# Nanobody replacements against L-2,4-diaminobutyric acid acetyltransferase

The target, L-2,4-diaminobutyric acid acetyltransferase: MTAAQADLQIDRPRVADGAALWRIARDSEVLDLNSSYSYLLWCRDFAATSAVVRDGHGVPVGFITGYVRPDSPDTLLVWQVAVDGTYRGRGLAATLVDGLADRVARERGITILETTISPDNTASQRLFTSFAERRGARLEREVLFDTAVFPDGPHEPEVLYRIGPLSAGG

The starting nanobody (VHH): QVQLQESGGGLVQPGGSLRLSCIASGRTFGIISMGWFRQVPGKERTFVSGIRWRRGSTYYVNSVKGRFTISRDRAKNTVYLQMNSLKPEDTAVYYCAARSRLKPGAYWGQGTQVTVSS

Computed backbone of the complex, before any changes:
Amino acid sequence: MTAAQADLQIDRPRVADGAALWRIARDSEVLDLNSSYSYLLWCRDFAATSAVVRDGHGVPVGFITGYVRPDSPDTLLVWQVAVDGTYRGRGLAATLVDGLADRVARERGITILETTISPDNTASQRLFTSFAERRGARLEREVLFDTAVFPDGPHEPEVLYRIGPLSAGG
Amino acid sequence: QVQLQESGGGLVQPGGSLRLSCIASGRTFGIISMGWFRQVPGKERTFVSGIRWRRGSTYYVNSVKGRFTISRDRAKNTVYLQMNSLKPEDTAVYYCAARSRLKPGAYWGQGTQVTVSS
């Protein structure tokens, strides 16, 4: 393990982090902003399957939210990954994905990571494709939610990226 | 707040064409996509076509692919729907919609009637 990997510890979010996660999502130019209530619930109820990276003052500067799928307990679904704009370009998103996947594989036995990505989100496409390559894992794609199922305005399709099998970290 | 005004609906014979327009006004800086839904009386409003506002990628419900073309003019804050090879099942009220990353849901226009009848 490199010194850089040893220095980056992935904390579980707490309810007090919800405002920062909301702010990071709001200030991004690409993520849908969910209700502040939803970020508070993620920080409380899905802390074990989510993570934050913090600056030297303990303030979240990046996050990943997810959950183990109830009917597919080998599968971690990643909801959002975001990094504060002033911290982009440092590999923090990849660190968050790798760290969360390793922790949840170790603690819950997941072997598959899933996420949905719109066709326009090239940064996330590269992030998860690179993750699959580094893990030697198979990457499968299929449209999970076509445009027609979204009732609340024009929405690109959401393409499912299914990545696995994952080996446990370590 | 965003206001949307549609135009271009009307009565047309099967196989004909119409072009719908929708002008967005107000605080439009947060718009990430615009598009069209349609509604037949007694049924849910359903998606027709959308366009990613900045990048211009387009998407369509399967029943209109190859017949309908969505486009936008960002300078005029306007989205267009070119509807060719119209069929009676395309008859509906067509609503313009704009989705903002800063607001749950969409802004909606008042709708414009399209009727395809021989």
């Amino acid at each position: 393990m490199t010194a850089a990997q040893a220095d980056l510890q992935i904390d579980r979010p707490r309810v007090a982090d919800g405002a920062a996660l909301w702010r990071i999502a709001r200030d991004s130019e690409v993520l849908d902003l969910n209700s502040s209530y939803s970020y508070l619930l993620w920080c409380r109820d899905f802390a074990a399957t989510s993570a934050v990276v913090r600056d030297g003052h303990g303030v979240p500067v990046g996050f990943i939210t997810g959950y183990v799928r109830p009917d597919s307990p080998d599968t971690l679904l990643v909801w959002q990954v975001a990094v504060d704009g002033t911290y982009r370009g440092r590999g923090l998103a990849a660190t968050l994905v790798d760290g969360l996947a390793d922790r949840v594989a170790r603690e819950r036995g997941i072997t598959i990571l899933e996420t949905t990505i719109s066709p326009d989100n090239t940064a996330s496409q590269r992030l998860f494709t690179s993750f699959a390559e580094r893990r030697g894992a198979r990457l499968e794609r299929e449209v999970l939610f076509d445009t027609a199922v979204f009732p609340d305005g024009p929405h690109e399709p959401e393409v499912l990226y299914r990545i696995g099998p994952l080996s446990a970290g370590g | 707040q965003v206001q949307l005004q549609e135009s271009g609906g009307g009565l047309v014979q099967p196989g004909g064409s119409l072009r719908l327009s929708c002008i967005a006004s107000g605080r439009t800086f947060g718009i990430i996509s615009m598009g069209w839904f349609r509604q037949v009386p007694g049924k849910e409003r359903t998606f027709v076509s959308g366009i990613r506002w900045r990048r211009g990628s387009t998407y369509y419900v399967n029943s209109v692919k190859g017949r309908f073309t969505i486009s936008r003019d960002r300078a005029k804050n306007t989205v267009y729907l070119q509807m060719n090879s119209l069929k009676p099942e395309d008859t509906a009220v067509y609503y313009c919609a704009a989705r903002s990353r800063l607001k749950p849901g969409a802004y909606w226009g008042q709708g414009t009637q399209v009727t395809v009848s021989s």

Residues were numbered sequentially along each chain, not by an antibody scheme. Every structure here, like every gain, loss or neutral effect, was a computational estimate rather than a measurement.

The site consisted mostly of acidic, proline-rich loops. The target stretch from Thr147 to Glu156 lay against binder Phe37, Phe47 and Tyr59, with target Pro154 at the center. The binder's CDR2 loop faced target Asp120 and Glu156, while CDR3 reached the target segment from Ala25 to Asp32.

## CDR2 and the acidic patch

The first mutant changed binder Arg54 to Lys and Ser57 to Tyr. Arg54 had grazed target Glu29, and Ser57 had hydrogen-bonded to target Asp120. Put simply, the pair was predicted to make the binder stick more tightly, and it became the baseline, the best design so far. Lys54 formed a salt bridge with target Glu29, Tyr57 lay against target Pro119, Asp120 and Glu156, and binder Tyr59 gained hydrogen bonds to the target backbone. Either the charge pair or the ring's broader surface could have helped.

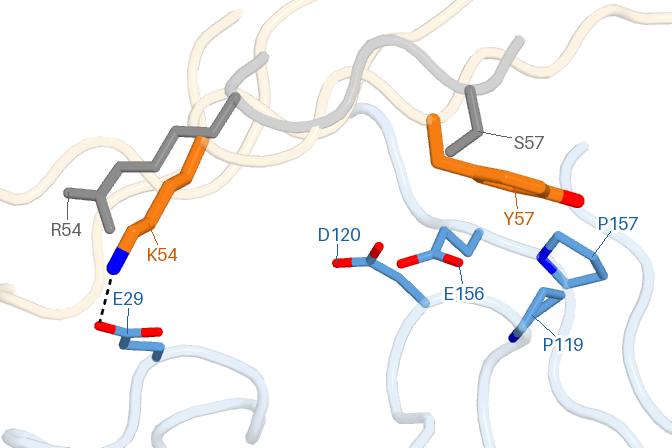
Ser57 to Tyr and Arg54 to Lys, with old side chains gray, new ones orange, and target Glu29, Pro119, Asp120 and Glu156 blue. Each close-up shows one of several predicted models, with close polar atoms joined by dashes; the text follows the consensus of the predictions, so the two can differ.

Next, binder Tyr57 went to Glu and Tyr59 to Asp. Between them, the rings had covered target Pro119, Asp120, Thr147 and Pro154 through Glu156. The computed effect on binding was entered as unfavorable, and the baseline stood. Glu57 sat near the like charge of target Asp120, and Asp59 engaged only target Thr147. Repulsion and lost packing probably both contributed.

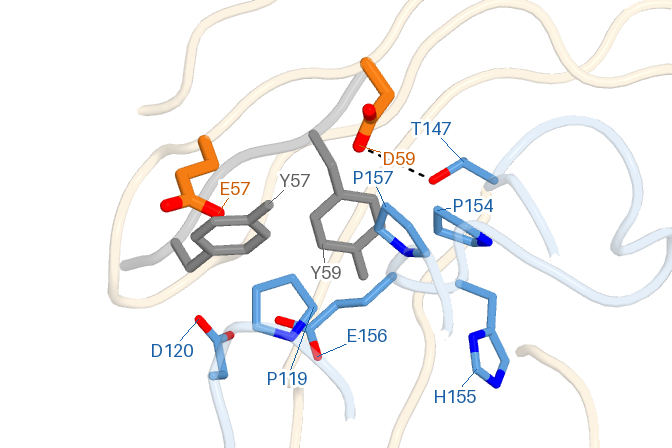
Tyr59 to Asp and Tyr57 to Glu beside target Asp120, Thr147, Pro154 and Glu156.

## CDR3 and its neighbors

Binder Tyr57 to Ser was paired with Arg101 to Gly. Tyr57 had rested on target Pro119, Asp120 and Glu156, whereas Arg101 in this baseline only brushed target Arg26 through Ser28 and Leu33. Compared with the baseline, the mutant showed a predicted loss of affinity and was dropped. Ser57 hydrogen-bonded to target Glu156, and Gly101 made little contact. Losing the ring or loosening CDR3 may have been responsible.

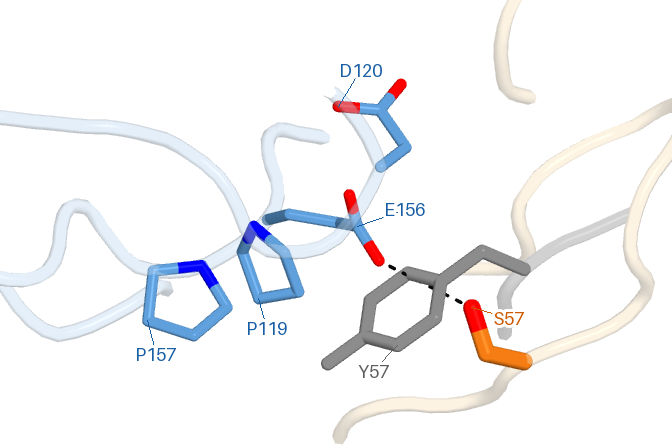
Tyr57 to Ser near target Pro119, Asp120 and Glu156.

Another mutant changed binder Arg99 to Ser and Gly105 to Tyr. Arg99 had paired with target Asp32, lain along target Gly153 through His155 and bonded to the backbone there; Gly105 had skimmed target Asp152. In short, the binder was expected to hold far less tightly, and neither replacement was kept. No reliable bound arrangement emerged. Removing the arginine's link between two target loops was a plausible cause, as was added bulk at 105.

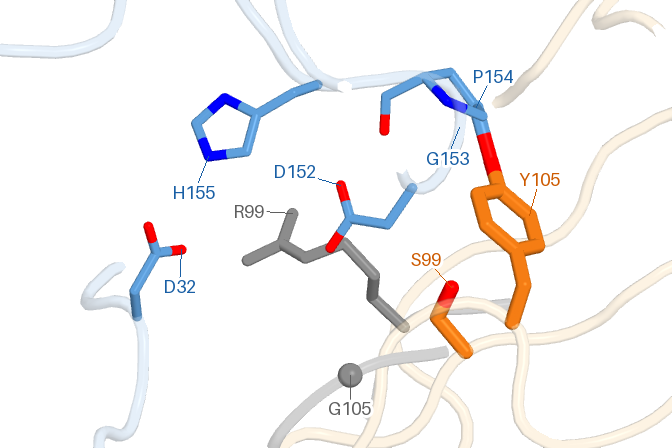
Arg99 to Ser and Gly105 to Tyr with target Asp32, Asp152 and Pro154.

Binder Lys54 to Asn came with Ala106 to Leu. Lys54 had formed a salt bridge with target Glu29, and Ala106 a backbone-to-backbone hydrogen bond with target Asp152. The predicted effect on binding went down as unfavorable, leaving the baseline in place. Asn54 found no lasting partner, and Leu106 leaned on target Asp152 without the hydrogen bond. Either missing polar contact could have mattered.

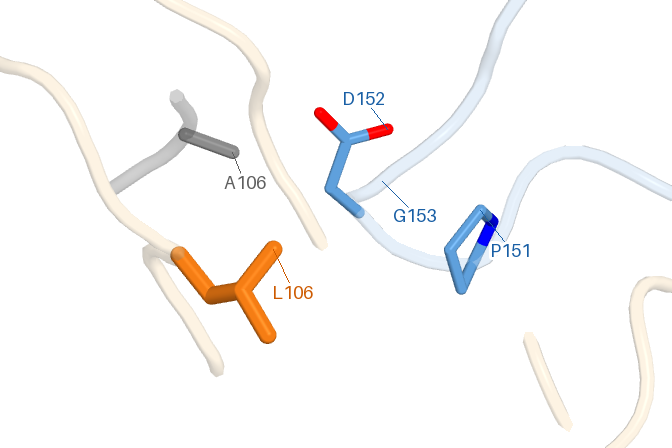
Ala106 to Leu beside target Pro151, Asp152 and Gly153.

## Around target Pro154

Binder Ser33 went to Ala and Arg52 to Thr. Ser33 had bonded to the backbone of target Pro154, and Arg52 had made salt bridges with target Asp120 and Glu156. Against the baseline, this mutant showed a modelled gain in affinity, and both replacements were carried forward. Ala33 nestled against target Pro154, while Thr52 still touched both target acids and hydrogen-bonded to Asp120. Smaller side chains may have fitted well enough to outweigh the lost salt bridges.

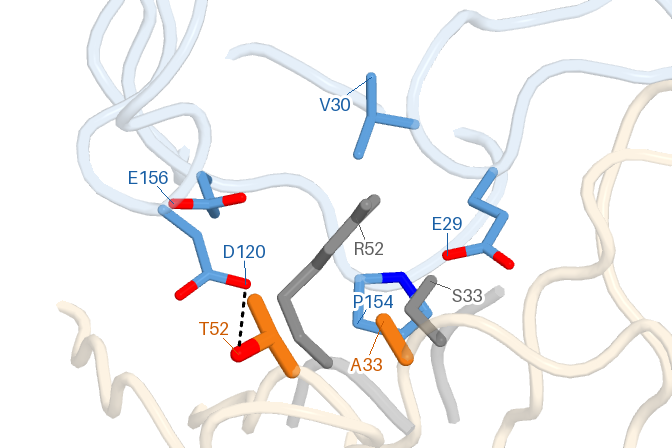
Arg52 to Thr and Ser33 to Ala with target Asp120, Pro154 and Glu156.

The next replacements were binder Gly35 to Leu and Tyr59 to Asn. Gly35 had just reached target Pro154, and Tyr59 had spanned target Thr147 and Pro154 through Pro157. Simply stated, the binder was predicted to stick far less tightly, and the mutant was discarded. It could not be placed on the target with confidence. Leucine may have crowded the proline, while asparagine removed a broad packing surface.

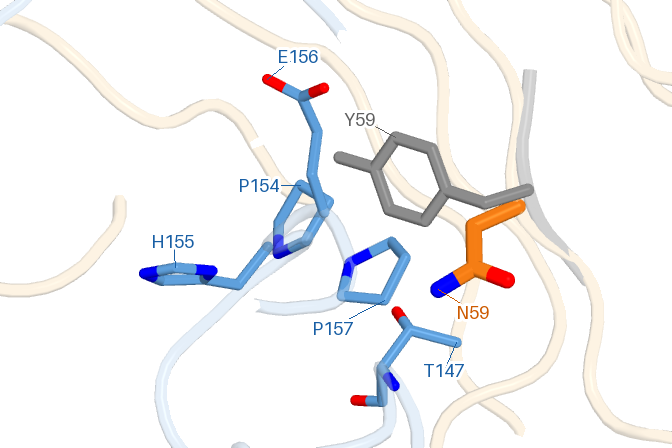
Tyr59 to Asn, laid onto the earlier design's pose, with target Thr147 and Pro154 through Pro157.

Binder Tyr59 to Phe was combined with Leu102 to Lys. Besides its packing, Tyr59 had bonded to the backbone of target His155; Leu102 had no consistent partner. The computed effect on binding was logged as roughly null, so the baseline stayed. Phe59 kept the packing without the hydrogen bond, suggesting that the ring mattered more than its hydroxyl. Lys102 remained unengaged.

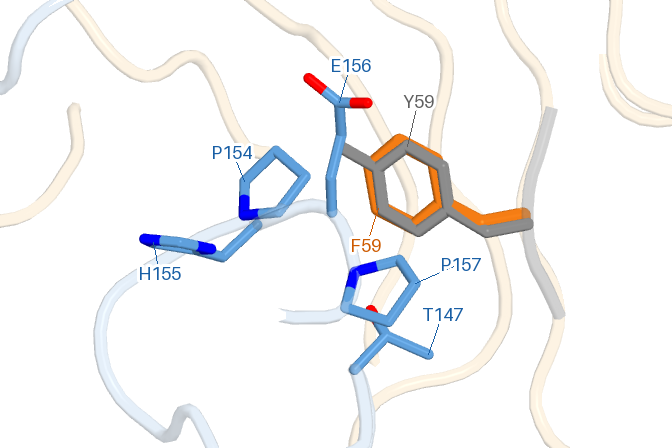
Tyr59 to Phe against target Thr147 and Pro154 through Pro157.

## CDR3 near target Asp32 and Asp152

Binder Leu102 then went to Asp and Ala106 to Leu. Leu102 had lacked a stable contact, and Ala106 in this baseline lightly touched target Asp152 and Gly153. Relative to the baseline, the mutant showed a large predicted loss of affinity and was set aside. There was no dependable complex to explain why, though extra negative charge near an acidic site and bulk at 106 were both candidates.

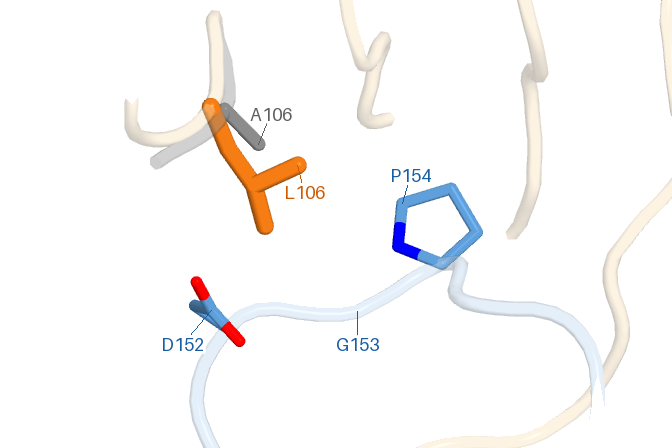
Ala106 to Leu near target Asp152, Gly153 and Pro154.

Binder Arg99 to Tyr accompanied Gly105 to Ser. Arg99 had held target Asp32 and the backbone of target Pro154, while Gly105 had grazed target Asp152. Put plainly, the binder was expected to stick much more weakly, and the baseline was retained. Tyr99 hydrogen-bonded to target Asp32 but supplied neither the salt bridge nor the backbone bond, and Ser105 stayed peripheral. This pointed to a need for arginine at 99, although a need for glycine at 105 could not be excluded.

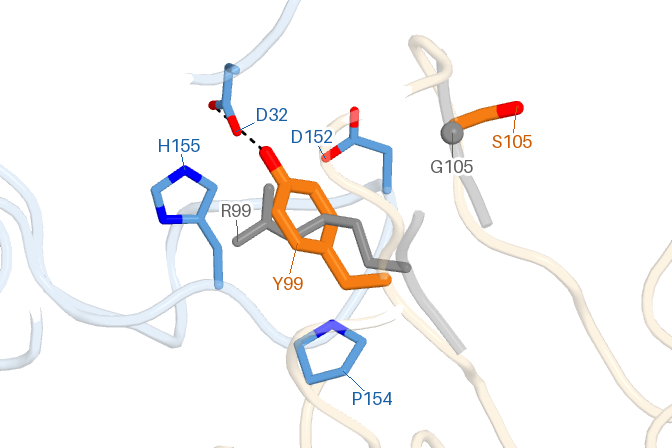
Arg99 to Tyr and Gly105 to Ser with target Asp32, Asp152, Pro154 and His155.

## The loops facing target Asp120 and Asp152

Binder Thr52 went to Met and Lys54 to Phe. Thr52 had hydrogen-bonded to target Asp120, and Lys54 had paired with target Glu29. The modelled effect on binding was noted as unfavorable, and neither was adopted. Met52 touched target Asp120 and Glu156 without a hydrogen bond, and Phe54 made no persistent contact. Nonpolar side chains seemed poorly matched to these carboxylates.

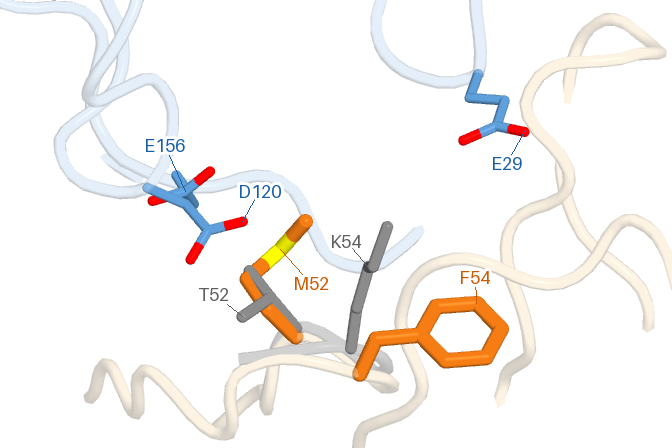
Thr52 to Met and Lys54 to Phe near target Glu29, Asp120 and Glu156.

Binder Arg55 to Lys was tried with Tyr59 to Phe. Arg55 had touched target Asp120 and bonded to target Thr122; Tyr59 had covered the target's Pro154 loop and bonded to its backbone. In comparison to the baseline, the mutant showed a predicted gain in affinity and took its place. Lys55 added a hydrogen bond to the backbone of target Asp120, Phe59 kept most of the packing, and binder Arg101 gained bonds to the backbones of target Ala25, Leu31 and Leu33. Since the earlier Phe59 mutant had been neutral, Lys55 was the likelier contributor, though it was never tested alone.

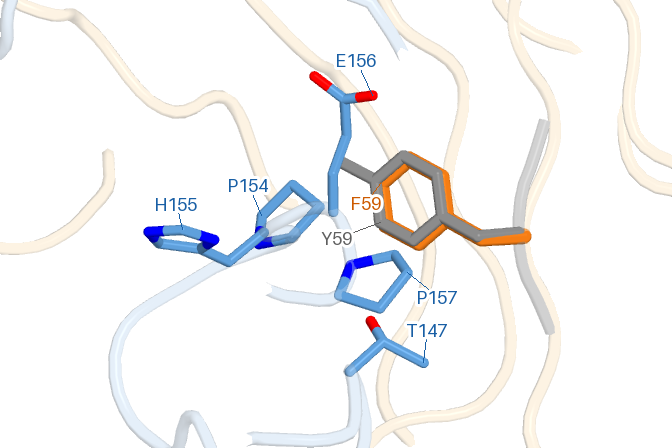
Tyr59 to Phe beside target Thr147, Pro154, His155 and Glu156.

Binder Met34 to Glu was paired with Phe59 to Tyr. Met34 had scarcely reached target Pro154, and Phe59 had rested on target Thr147 and Pro154 through Glu156. In brief, the binder was predicted to stick about as before, and the baseline was unchanged. Glu34 remained marginal, and Tyr59 hydrogen-bonded to target Glu156, while binder Thr52 lost hold of target Asp120. Gains and losses may have cancelled.

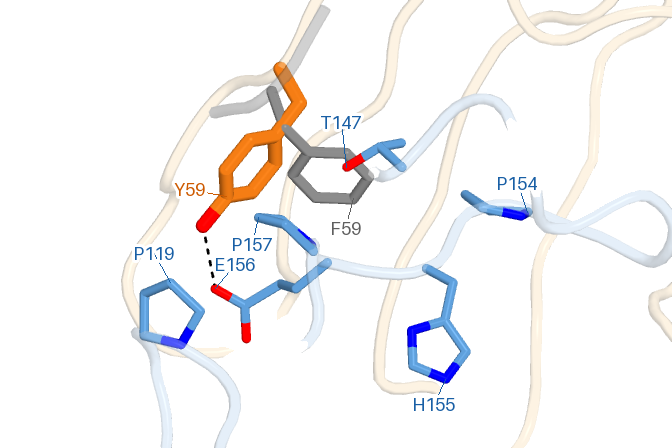
Phe59 to Tyr with target Thr147, Pro154, Glu156 and Pro157.

Binder Thr52 went to Arg, together with Phe59 to Tyr. Thr52 had contacted target Asp120 and Glu156, and Phe59 the target's Pro154 loop. The computed effect on binding was entered as strongly unfavorable, and the mutant was dropped. Arg52 regained both salt bridges and Tyr59 its bond to target His155, but binder Lys55 lost packing with target Asp120 and its bond to target Thr122. Tyrosine had just been tolerated, so arginine crowding its neighbors seemed likelier, although the contacts did not explain so large a loss.

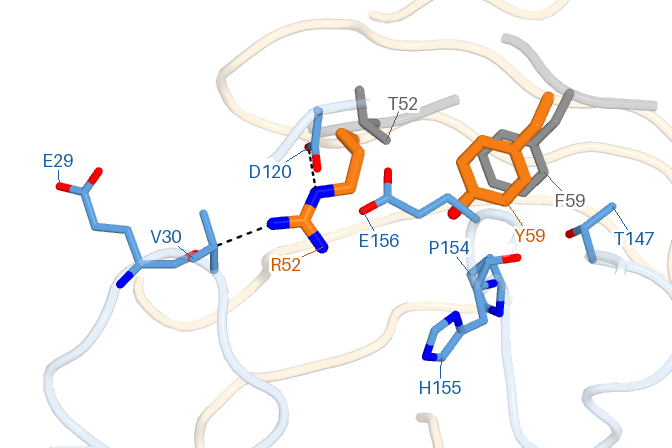
Phe59 to Tyr and Thr52 to Arg near target Asp120, Thr147, Pro154 and Glu156.

Binder Gly105 to Tyr came with Ala106 to Arg. Gly105 had brushed target Asp152, and Ala106 had bonded to its backbone. Next to the baseline, the mutant showed a large predicted loss of affinity and was not kept. Tyr105 only skirted target Leu33 through Ser35, and Arg106 lay against target Asp152 with neither a salt bridge nor the backbone bond. This part of CDR3 probably needed small residues.

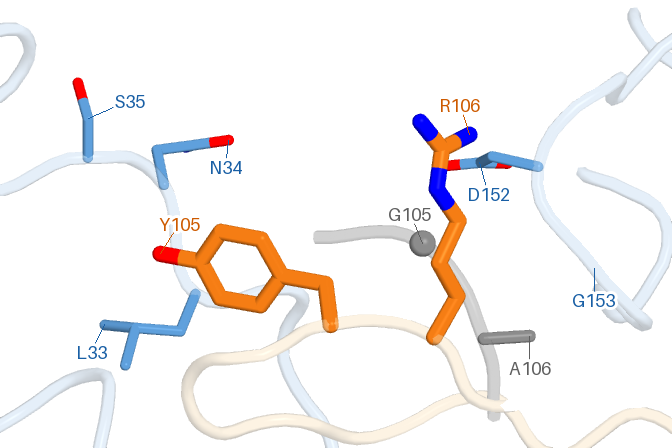
Gly105 to Tyr and Ala106 to Arg with target Leu33 through Ser35, Asp152 and Gly153.

## The whole interface

The best design overall carried Ser33 to Ala, Arg52 to Thr, Arg54 to Lys, Arg55 to Lys, Ser57 to Tyr and Tyr59 to Phe. Its predicted binding was far better than the starting nanobody's, with moderate confidence in the modelled interface.

Its sequence: QVQLQESGGGLVQPGGSLRLSCIASGRTFGIIAMGWFRQVPGKERTFVSGITWKKGYTFYVNSVKGRFTISRDRAKNTVYLQMNSLKPEDTAVYYCAARSRLKPGAYWGQGTQVTVSS

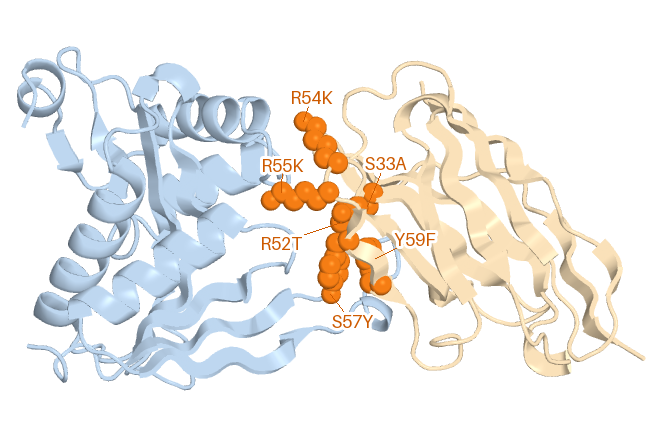
The whole final complex, with the target pale blue, the binder pale orange and side chains that differ from the start as orange spheres.

The predictions favored a binder that surrounded target Pro154 with Ala33, Phe37, Phe47 and an aromatic ring at 59, either Phe or Tyr. In CDR2 they favored a compact, polar Thr52 at target Asp120, Lys54 toward target Glu29, Lys55 toward target Asp120 and Thr122, and Tyr57 over target Pro119. In CDR3 they favored keeping Arg99 between target Asp32 and Pro154, Arg101 along the target backbone from Ala25 to Leu33, and small residues at 105 and 106.

Because replacements came in pairs, these preferences remained inferences. The predictions argued against acids in place of the binder's rings at 57 and 59, uncharged residues at 54 or 99, and bulk at 35, 52, 105 or 106. Even on this acidic site, positive charge appeared useful only where the side chain also fitted.